The target is interferon lambda-1.

Target sequence: MGRFQSLSPRELDAFKKAKDALEESLSTKNWSCASRPFPRIRDLRHLQVWERPVALEAELDLTLKVLEALTDSSLGTVLDQPLRTLHLIRWELQACVRARPTAGPRPRGRLQHWLHRLQEASKKESQGCLEASVTFNLFRLLTQDLKWVASGHLRA

Starting binder: NSSSSSSKSQYILLLIIALKFQILEAAYGGSPKDKKKKKKYEKLLKKVEKQLKKGNVNYDKLMKEFDEI

Computed backbone of the complex, before any changes:
């Protein structure tokens, strides 16, 4: 019950400010990716409904890692509140993963490939690539992907 | 079947968070279509909050409504 009252309008607006600041920072840099770190939006819908919280949690893990590395830069102030909110969301996703029955479907195939791709990108891609990828996917994760996770339980 | 009620309560927290981000995105879109979506999401958020206050949450129906917006 108390957790339902978090995420004030000010806390939510902080994400828009952070996205704008991140995009501004990227506009002055050259960056490139060898491969796409985040799977396409459509890849999430091919996962089983109970696998979607696991996939989104992994996307948030990469996002948090990249943004936390930026806290020692001029972006640190603008990222403070967004990071707190992203940790809250990850905490709630972890609770959903743990609430699944122990006899539920095991992650295989597409989920394992998806998780491996995120992990490999985190290790192999340049910081500039990762910062750009997080920046351009932040609102997709928080709107489209989160909606699919939150509403998908019905089809399980 | 016995686990369905407990499991769904964790998804209701994600539903509330997801609704708030949908409202945020629609508010910054500014089009007539965005304003219409914003109102739909706000109405659903109020419905979720009312059911939580009463302690009688119809999880499946609320999540279906969200998916259909």
């Amino acid at each position: 019950m108390g957790r339902f009252q978090s995420l004030s309008p000010r806390e939510l607006d902080a994400f828009k400010k952070a996205k704008d600041a991140l995009e501004e920072s990227l506009s002055t840099k050259n960056w490139s990716c060898a491969s796409r770190p985040f799977p396409r939006i459509r890849d999430l819908r091919h996962l089983q409904v109970w696998e979607r919280p696991v996939a989104l949690e992994a996307e948030l893990d990469l996002t948090l890692k990249v943004l936390e590395a930026l806290t020692d830069s001029s972006l640190g102030t603008v990222l403070d509140q967004p990071l707190r909110t992203l940790h809250l969301i990850r905490w709630e996703l972890q609770a959903c993963v743990r609430a699944r029955p122990t006899a539920g479907p095991r992650p295989r195939g597409r989920l394992q490939h998806w998780l491996h791709r995120l992990q490999e990108a985190s290790k192999k891609e340049s910081q500039g690539c990762l910062e750009a990828s997080v920046t351009f996917n932040l609102f997709r994760l928080l709107t489209q992907d989160l909606k699919w996770v939150a509403s998908g339980h019905l089809r399980a | 079947n016995s686990s369905s009620s407990s499991s769904k309560s964790q998804y209701i927290l994600l539903l509330i968070i997801a609704l708030k981000f949908q409202i945020l995105e629609a508010a910054y879109g500014g089009s007539p279509k965005d304003k219409k979506k914003k109102k739909k999401y706000e109405k659903l958020l109020k419905k979720v909050e009312k059911q939580l206050k009463k302690g009688n949450v119809n999880y499946d129906k609320l999540m279906k409504e969200f998916d259909e917006i």

All structures and binding outcomes described here are computational predictions, and none has been tested by experiment.

The first mutant, Y11Q/Q22N, alters the binder's first helix, where Tyr11 rests against the target's Cys96, Val149, Ala150 and His153, and Gln22 hydrogen-bonds to the backbone of target Thr143. It ranks level with the starting design, which is retained. Asn22 preserves the hydrogen bond, whereas Gln11 only grazes His153. A new hydrogen bond from binder Glu25 to Thr143 may partly offset the lost packing.

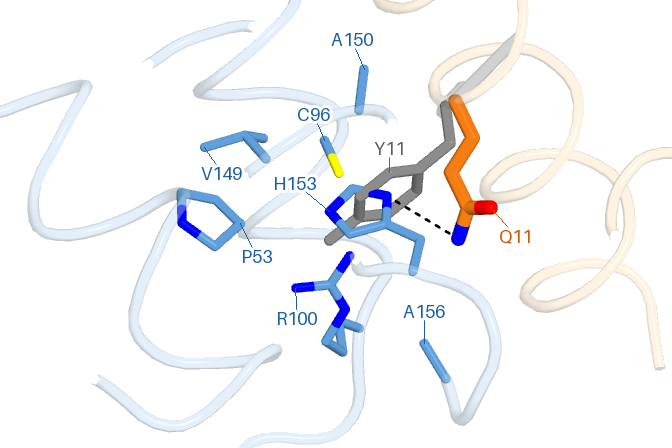
Y11Q near target Cys96, Val149, Ala150 and His153, with the old side chain in gray, the new one in orange and target residues in blue. Here and below, any dashes link polar atoms that lie close in one sampled model; the description keeps to bonds found in a majority of the models.

F21L replaces a binder ring that sits among the target's Leu12, Phe15 and Leu142. By the model, this mutant is less likely to bind. Leucine reaches the same residues, but probably fills this hydrophobic pocket less completely.

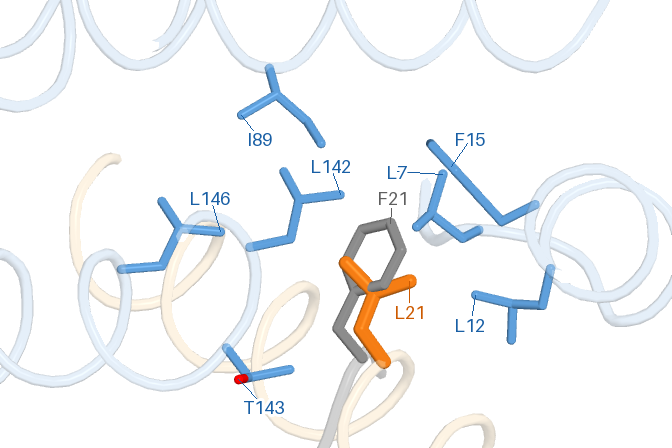
F21L among target Leu12, Phe15 and Leu142.

In the second helix, Y41N removes a tyrosine that only brushes target Lys147. The ranking is essentially unchanged, and the starting design stays. Asn41 has no lasting contact with the target, suggesting that this position contributes little.

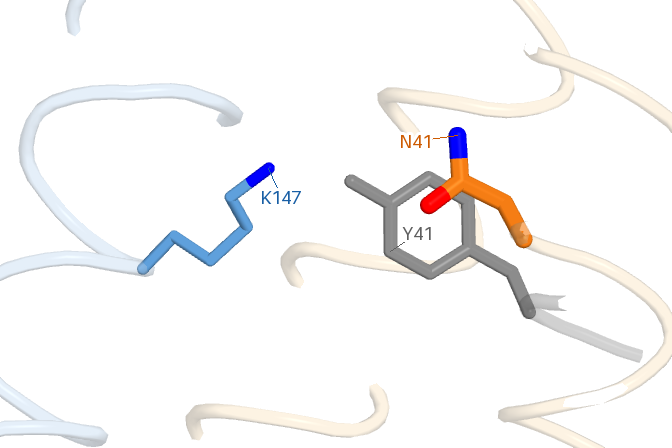
Y41N beside target Lys147.

K20A/Q22I removes two polar anchors: binder Lys20 hydrogen-bonds to the backbone of target Leu7 and lies against Leu7 and Leu12, while Gln22 bonds to Thr143. Predicted binding deteriorates sharply, and the model cannot place the binder reliably. Neither new side chain can donate a hydrogen bond, a plausible cause, although their separate effects are unknown.

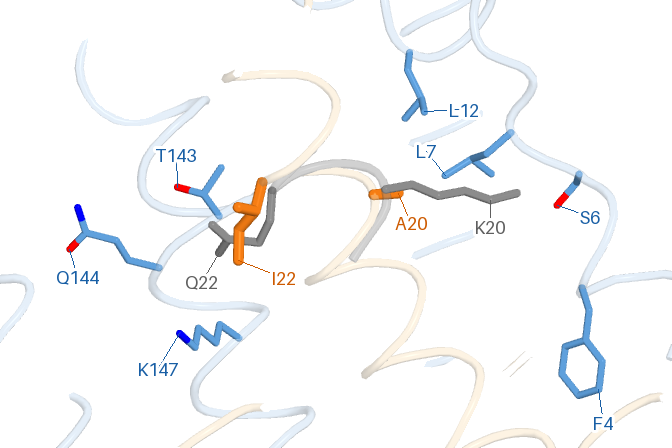
K20A/Q22I laid onto the earlier design's pose, near target Leu7, Leu12 and Thr143.

S9E changes a serine early in the first helix that has no persistent target contact. The mutant ranks higher and becomes the best design so far. Glu9 also stays clear of the target, so contacts do not explain the gain. Glutamate may stabilize the helix, since it favors helical structure more than serine does.

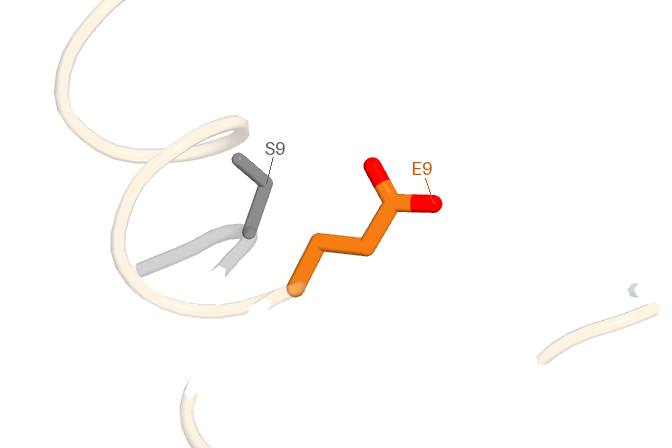
S9E, with no target residue close enough to be drawn.

On this new background, F21W enlarges the binder ring that meets target Leu7, Leu12, Phe15 and Leu142. The substitution is expected to reduce affinity greatly. Trp21 reaches Phe139 and Thr143 but loses Leu7, and binder Leu15 parts from target Leu154. With leucine also unfavorable, the pocket appears to suit phenylalanine's size and shape.

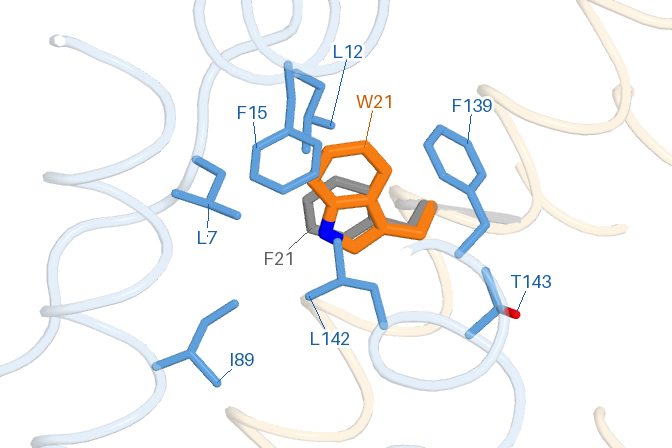
F21W amid target Leu7, Leu12, Phe15, Phe139 and Leu142.

I12V/I17M alters two binder isoleucines, Ile12 touching target Phe4 and Leu154, and Ile17 touching Leu7, Ile89 and Leu146. The modelled interface deteriorates. Val12 keeps only Phe4, and Met17 exchanges Ile89 and Leu146 for Leu88. Either loss of hydrophobic packing could be responsible.

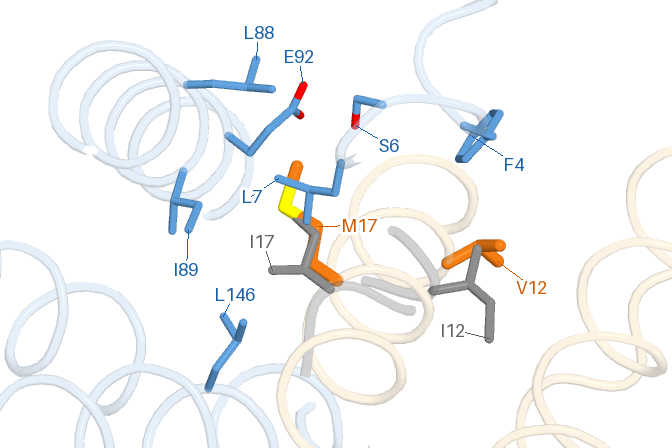
I12V/I17M near target Phe4, Leu7, Leu88, Ile89 and Leu146.

L14M/F21W/M63Y changes the pocket residue Phe21 together with binder Leu14, which contacts target Leu93 and Leu146, and Met63, which lies along Lys147, Ser151, Leu154 and Arg155. This mutant ranks far lower and yields no dependable binding arrangement. Tryptophan was already damaging alone, so little can be inferred about the other substitutions.

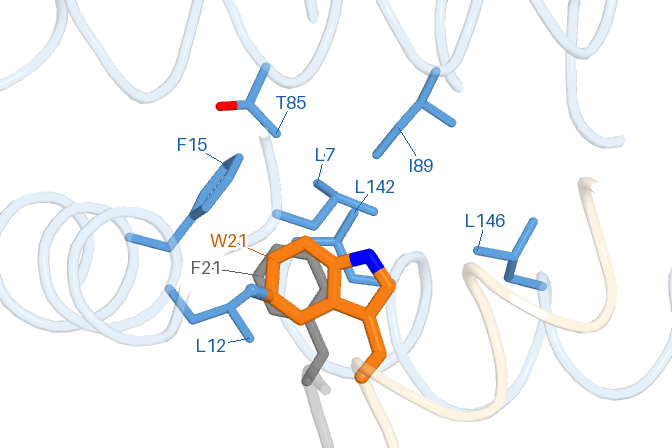
The F21W substitution near target Leu12, Phe15, Ile89 and Leu142.

S2N/D60E/M63A combines a change in the binder's non-contacting N-terminal loop with two in the third helix, where Asp60 grazes target Arg155 and Met63 spans Lys147 to Arg155. It is expected to enhance affinity and becomes the best design so far. Asn2 remains free, Glu60 settles against Arg155, and Ala63 keeps its partners except Lys147. Binder Lys64 now meets Arg155, while Asp67 trades a salt bridge with Lys147 for a hydrogen bond to Ser151. A longer acid and a smaller neighbor may seat this helix better, but no substitution is tested alone.

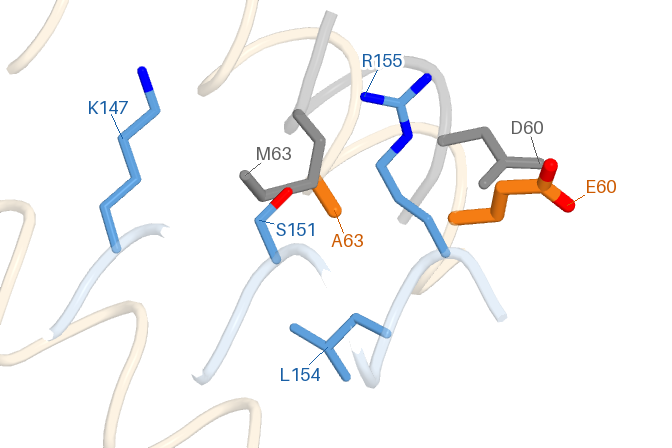
D60E and M63A facing target Lys147, Ser151, Leu154 and Arg155.

Y11I/F21W replaces two binder aromatics: Tyr11, against target Cys96, Val149, His153 and Leu154, and Phe21, against Leu12, Phe15 and Leu142. The model finds this mutant much less likely to bind and settles on no reliable complex. Tryptophan could again account for this, leaving the effect of Ile11 unresolved.

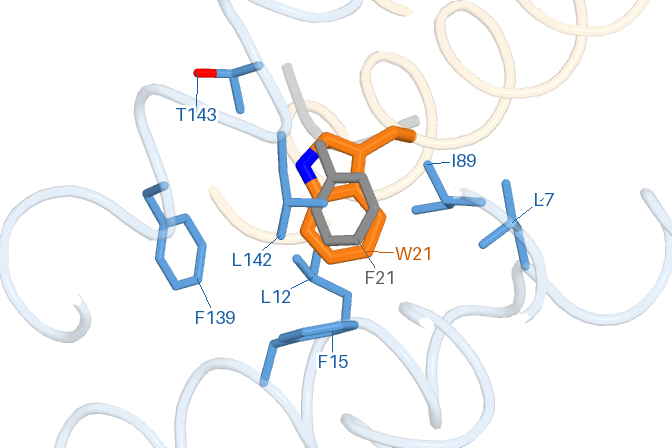
The F21W substitution beside target Leu12, Phe15, Phe139 and Leu142.

L24M alters a binder leucine lying against target Leu12 and Phe139. Predicted affinity hardly moves, and the substitution is not adopted. Methionine touches the same pair, so this site seems to accept either nonpolar chain.

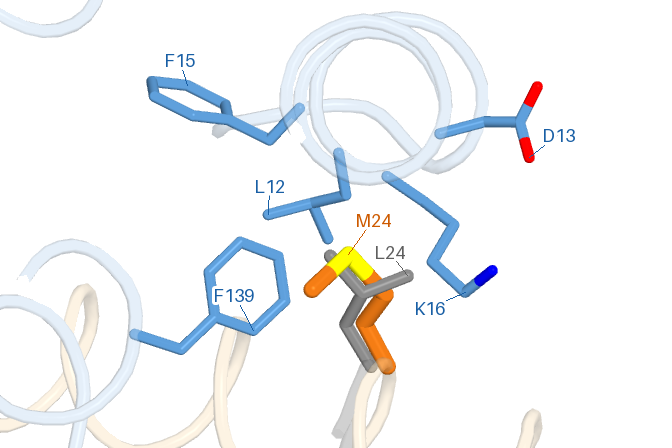
L24M next to target Leu12 and Phe139.

A18L/A63L enlarges two binder alanines, Ala18 facing target Leu146 and Lys147, and Ala63 facing Ser151, Leu154 and Arg155. The modelled interface deteriorates severely. Both leucines keep those partners and Leu18 adds Thr143, but binder Lys64 loses Arg155 and Asp67 loses its hydrogen bond to Ser151. The branched chains may hold the helices apart. Position 63 previously accommodated methionine, so crowding at 18 is plausible, though not isolated.

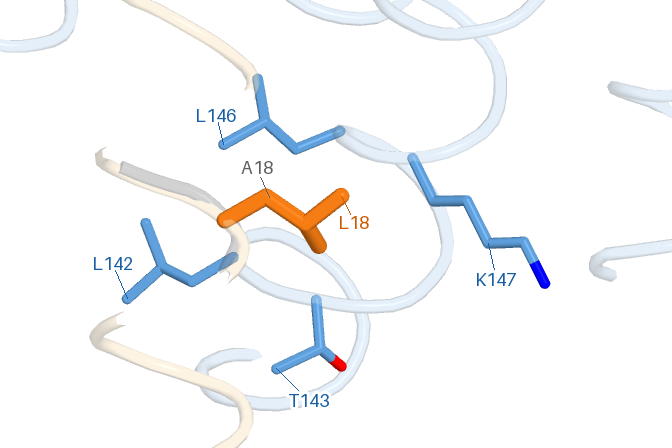
A18L opposite target Thr143, Leu146 and Lys147.

L13K/Q22N changes binder Leu13, which touches target Phe4, and Gln22, which at this stage rests on Thr143 without a hydrogen bond. The mutant is more likely to bind, by the model, and becomes the best design so far. Lys13 still meets Phe4, and Asn22 restores the bond to the Thr143 backbone. Binder Glu25 also contacts Thr143, and Phe66 gains a backbone hydrogen bond to Lys147. The shorter amide may fit better, but its earlier pairing with Y11Q was neutral, and the credit cannot be divided.

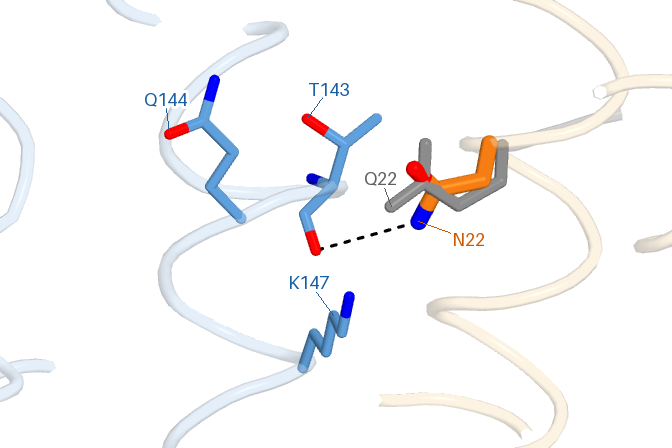
Q22N near target Thr143, Gln144 and Lys147.

S7Y/Y11V/Y59S alters binder Ser7, hydrogen-bonded to target His153, along with Tyr11 in the patch around Cys96 and Tyr59 against Leu154. It ranks lower than the best design so far. Tyr7 keeps the hydrogen bond and adds Ala99, Arg100 and Pro101, Val11 swaps Val149 for Ala150, and Ser59 still touches Leu154. The added contacts may not compensate for removing the rings at 11 and 59.

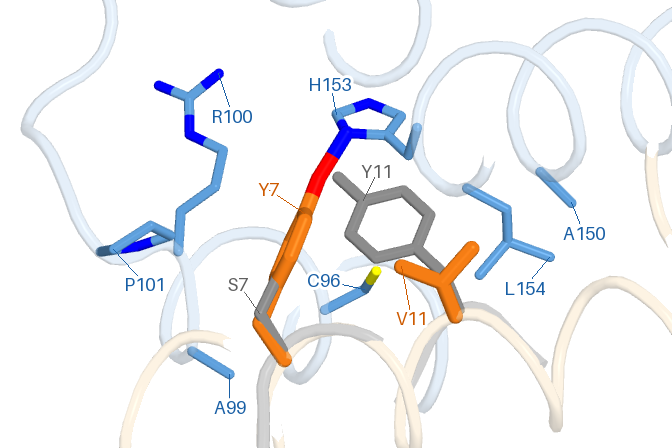
S7Y and Y11V near target Cys96, Ala99, Arg100, Pro101 and His153.

Q10A trims a binder glutamine that leans on target Cys96. The modelled interface is about as good as before, and glutamine stays. Ala10 touches Ala95 and Cys96, suggesting that the amide is dispensable.

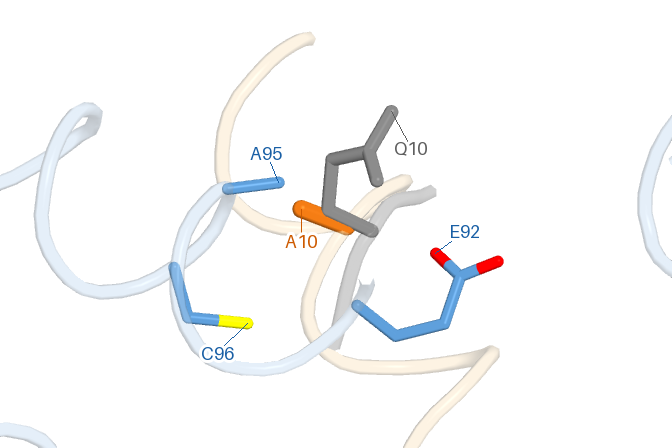
Q10A beside target Ala95 and Cys96.

S7E puts an acid in place of the binder serine bonded to target His153. The mutant ranks about the same and is not carried forward. Glu7 forms a salt bridge with Arg100 but no longer hydrogen-bonds to His153, and binder Lys20 loses a bond to target Ser6. These gains and losses may cancel.

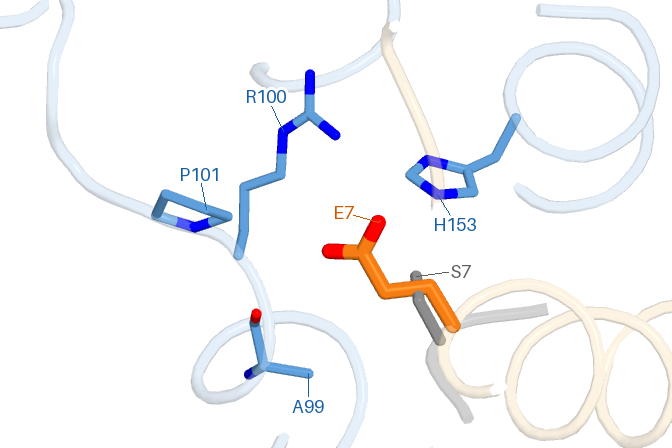
S7E near target Arg100 and His153.

K20R exchanges the binder lysine that hydrogen-bonds to target Ser6 and the Leu7 backbone while lying against Leu7 and Leu12. No clear change in affinity is predicted, so lysine remains. Arginine reproduces these contacts, consistent with a site that needs a long chain ending in a hydrogen-bond donor.

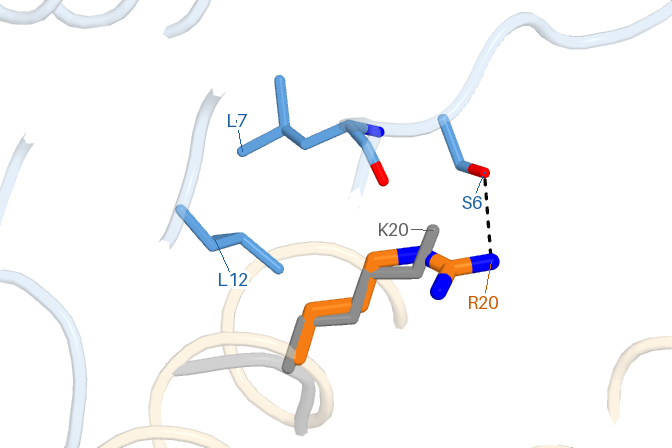
K20R alongside target Ser6, Leu7 and Leu12.

Q10F/Y11L changes adjacent binder residues that both touch target Cys96, with Tyr11 extending to Val149, His153 and Leu154. The pair is expected to reduce affinity. Phe10 adds Ala95, but Leu11 loses Val149, and binder Ser7, Leu14 and Phe21 lose His153, Cys96 and Ile89, respectively. Moving the aromatic bulk along the helix may disturb its seating.

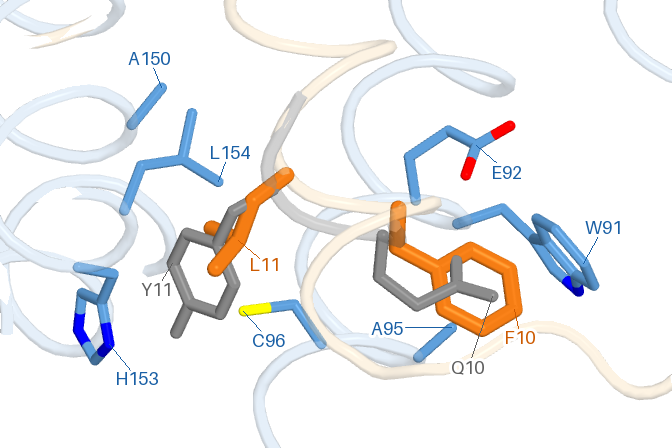
Q10F/Y11L around target Ala95, Cys96, His153 and Leu154.

K8E/D67E changes binder Lys8, against target Leu154, and Asp67, which hydrogen-bonds to Ser151 and forms a salt bridge with Arg155. The ranking holds steady, and neither substitution is kept. Glu8 retains Leu154, while Glu67 preserves both polar links and reaches Trp148, so either acid appears adequate there.

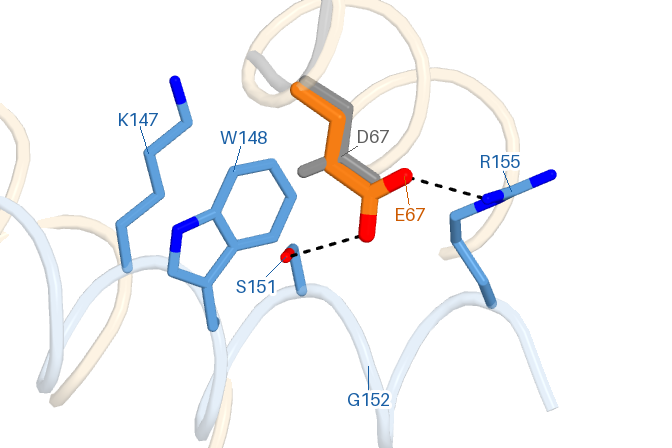
D67E near target Trp148, Ser151 and Arg155.

The best design overall carries S2N/S9E/L13K/Q22N/D60E/M63A. It ranks far higher than the starting design, and the model is confident in its interface.

Final binder: NNSSSSSKEQYIKLLIIALKFNILEAAYGGSPKDKKKKKKYEKLLKKVEKQLKKGNVNYEKLAKEFDEI

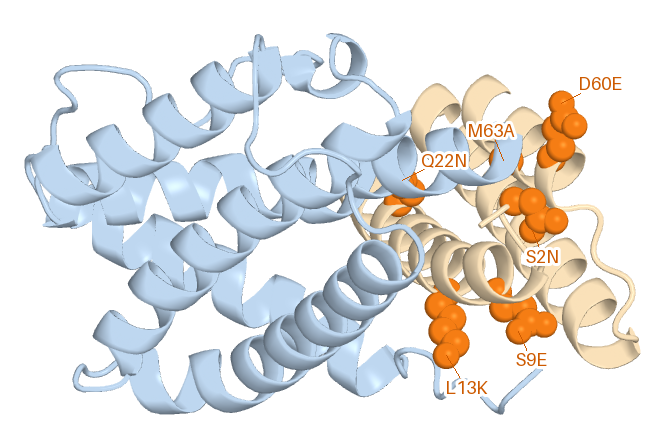
The final complex, with the target in pale blue, the binder in pale orange and side chains that differ from the start as orange spheres.

Against this target, the predictions favor a closely fitted hydrophobic face on the binder's first helix. The clearest preference is for phenylalanine at 21, against target Leu12, Phe15 and Leu142. Binder Leu14 and Ile17 extend this face toward target Leu93, Ile89 and Leu146, with a small residue at 18 and leucine or methionine at 24. Tyr11 covers the patch around target Cys96, although it was never varied alone and a mutant with glutamine there held its rank.

Around this core, the predictions favor lysine or arginine at 20 for the target's Ser6 and Leu7 backbone, and an amide at 22 for the Thr143 backbone. On the third helix, the favored combination is glutamate at 60, alanine at 63 and either acid at 67, facing target Ser151 and Arg155. Glu9 helps without touching the target. The changes to avoid are leucine or especially tryptophan at 21, leucines at both 18 and 63, and removing the hydrogen-bond donors at 20 and 22 together. Extra contacts alone do not imply better predicted binding, since several bulkier side chains reach more of the target in mutants that rank lower.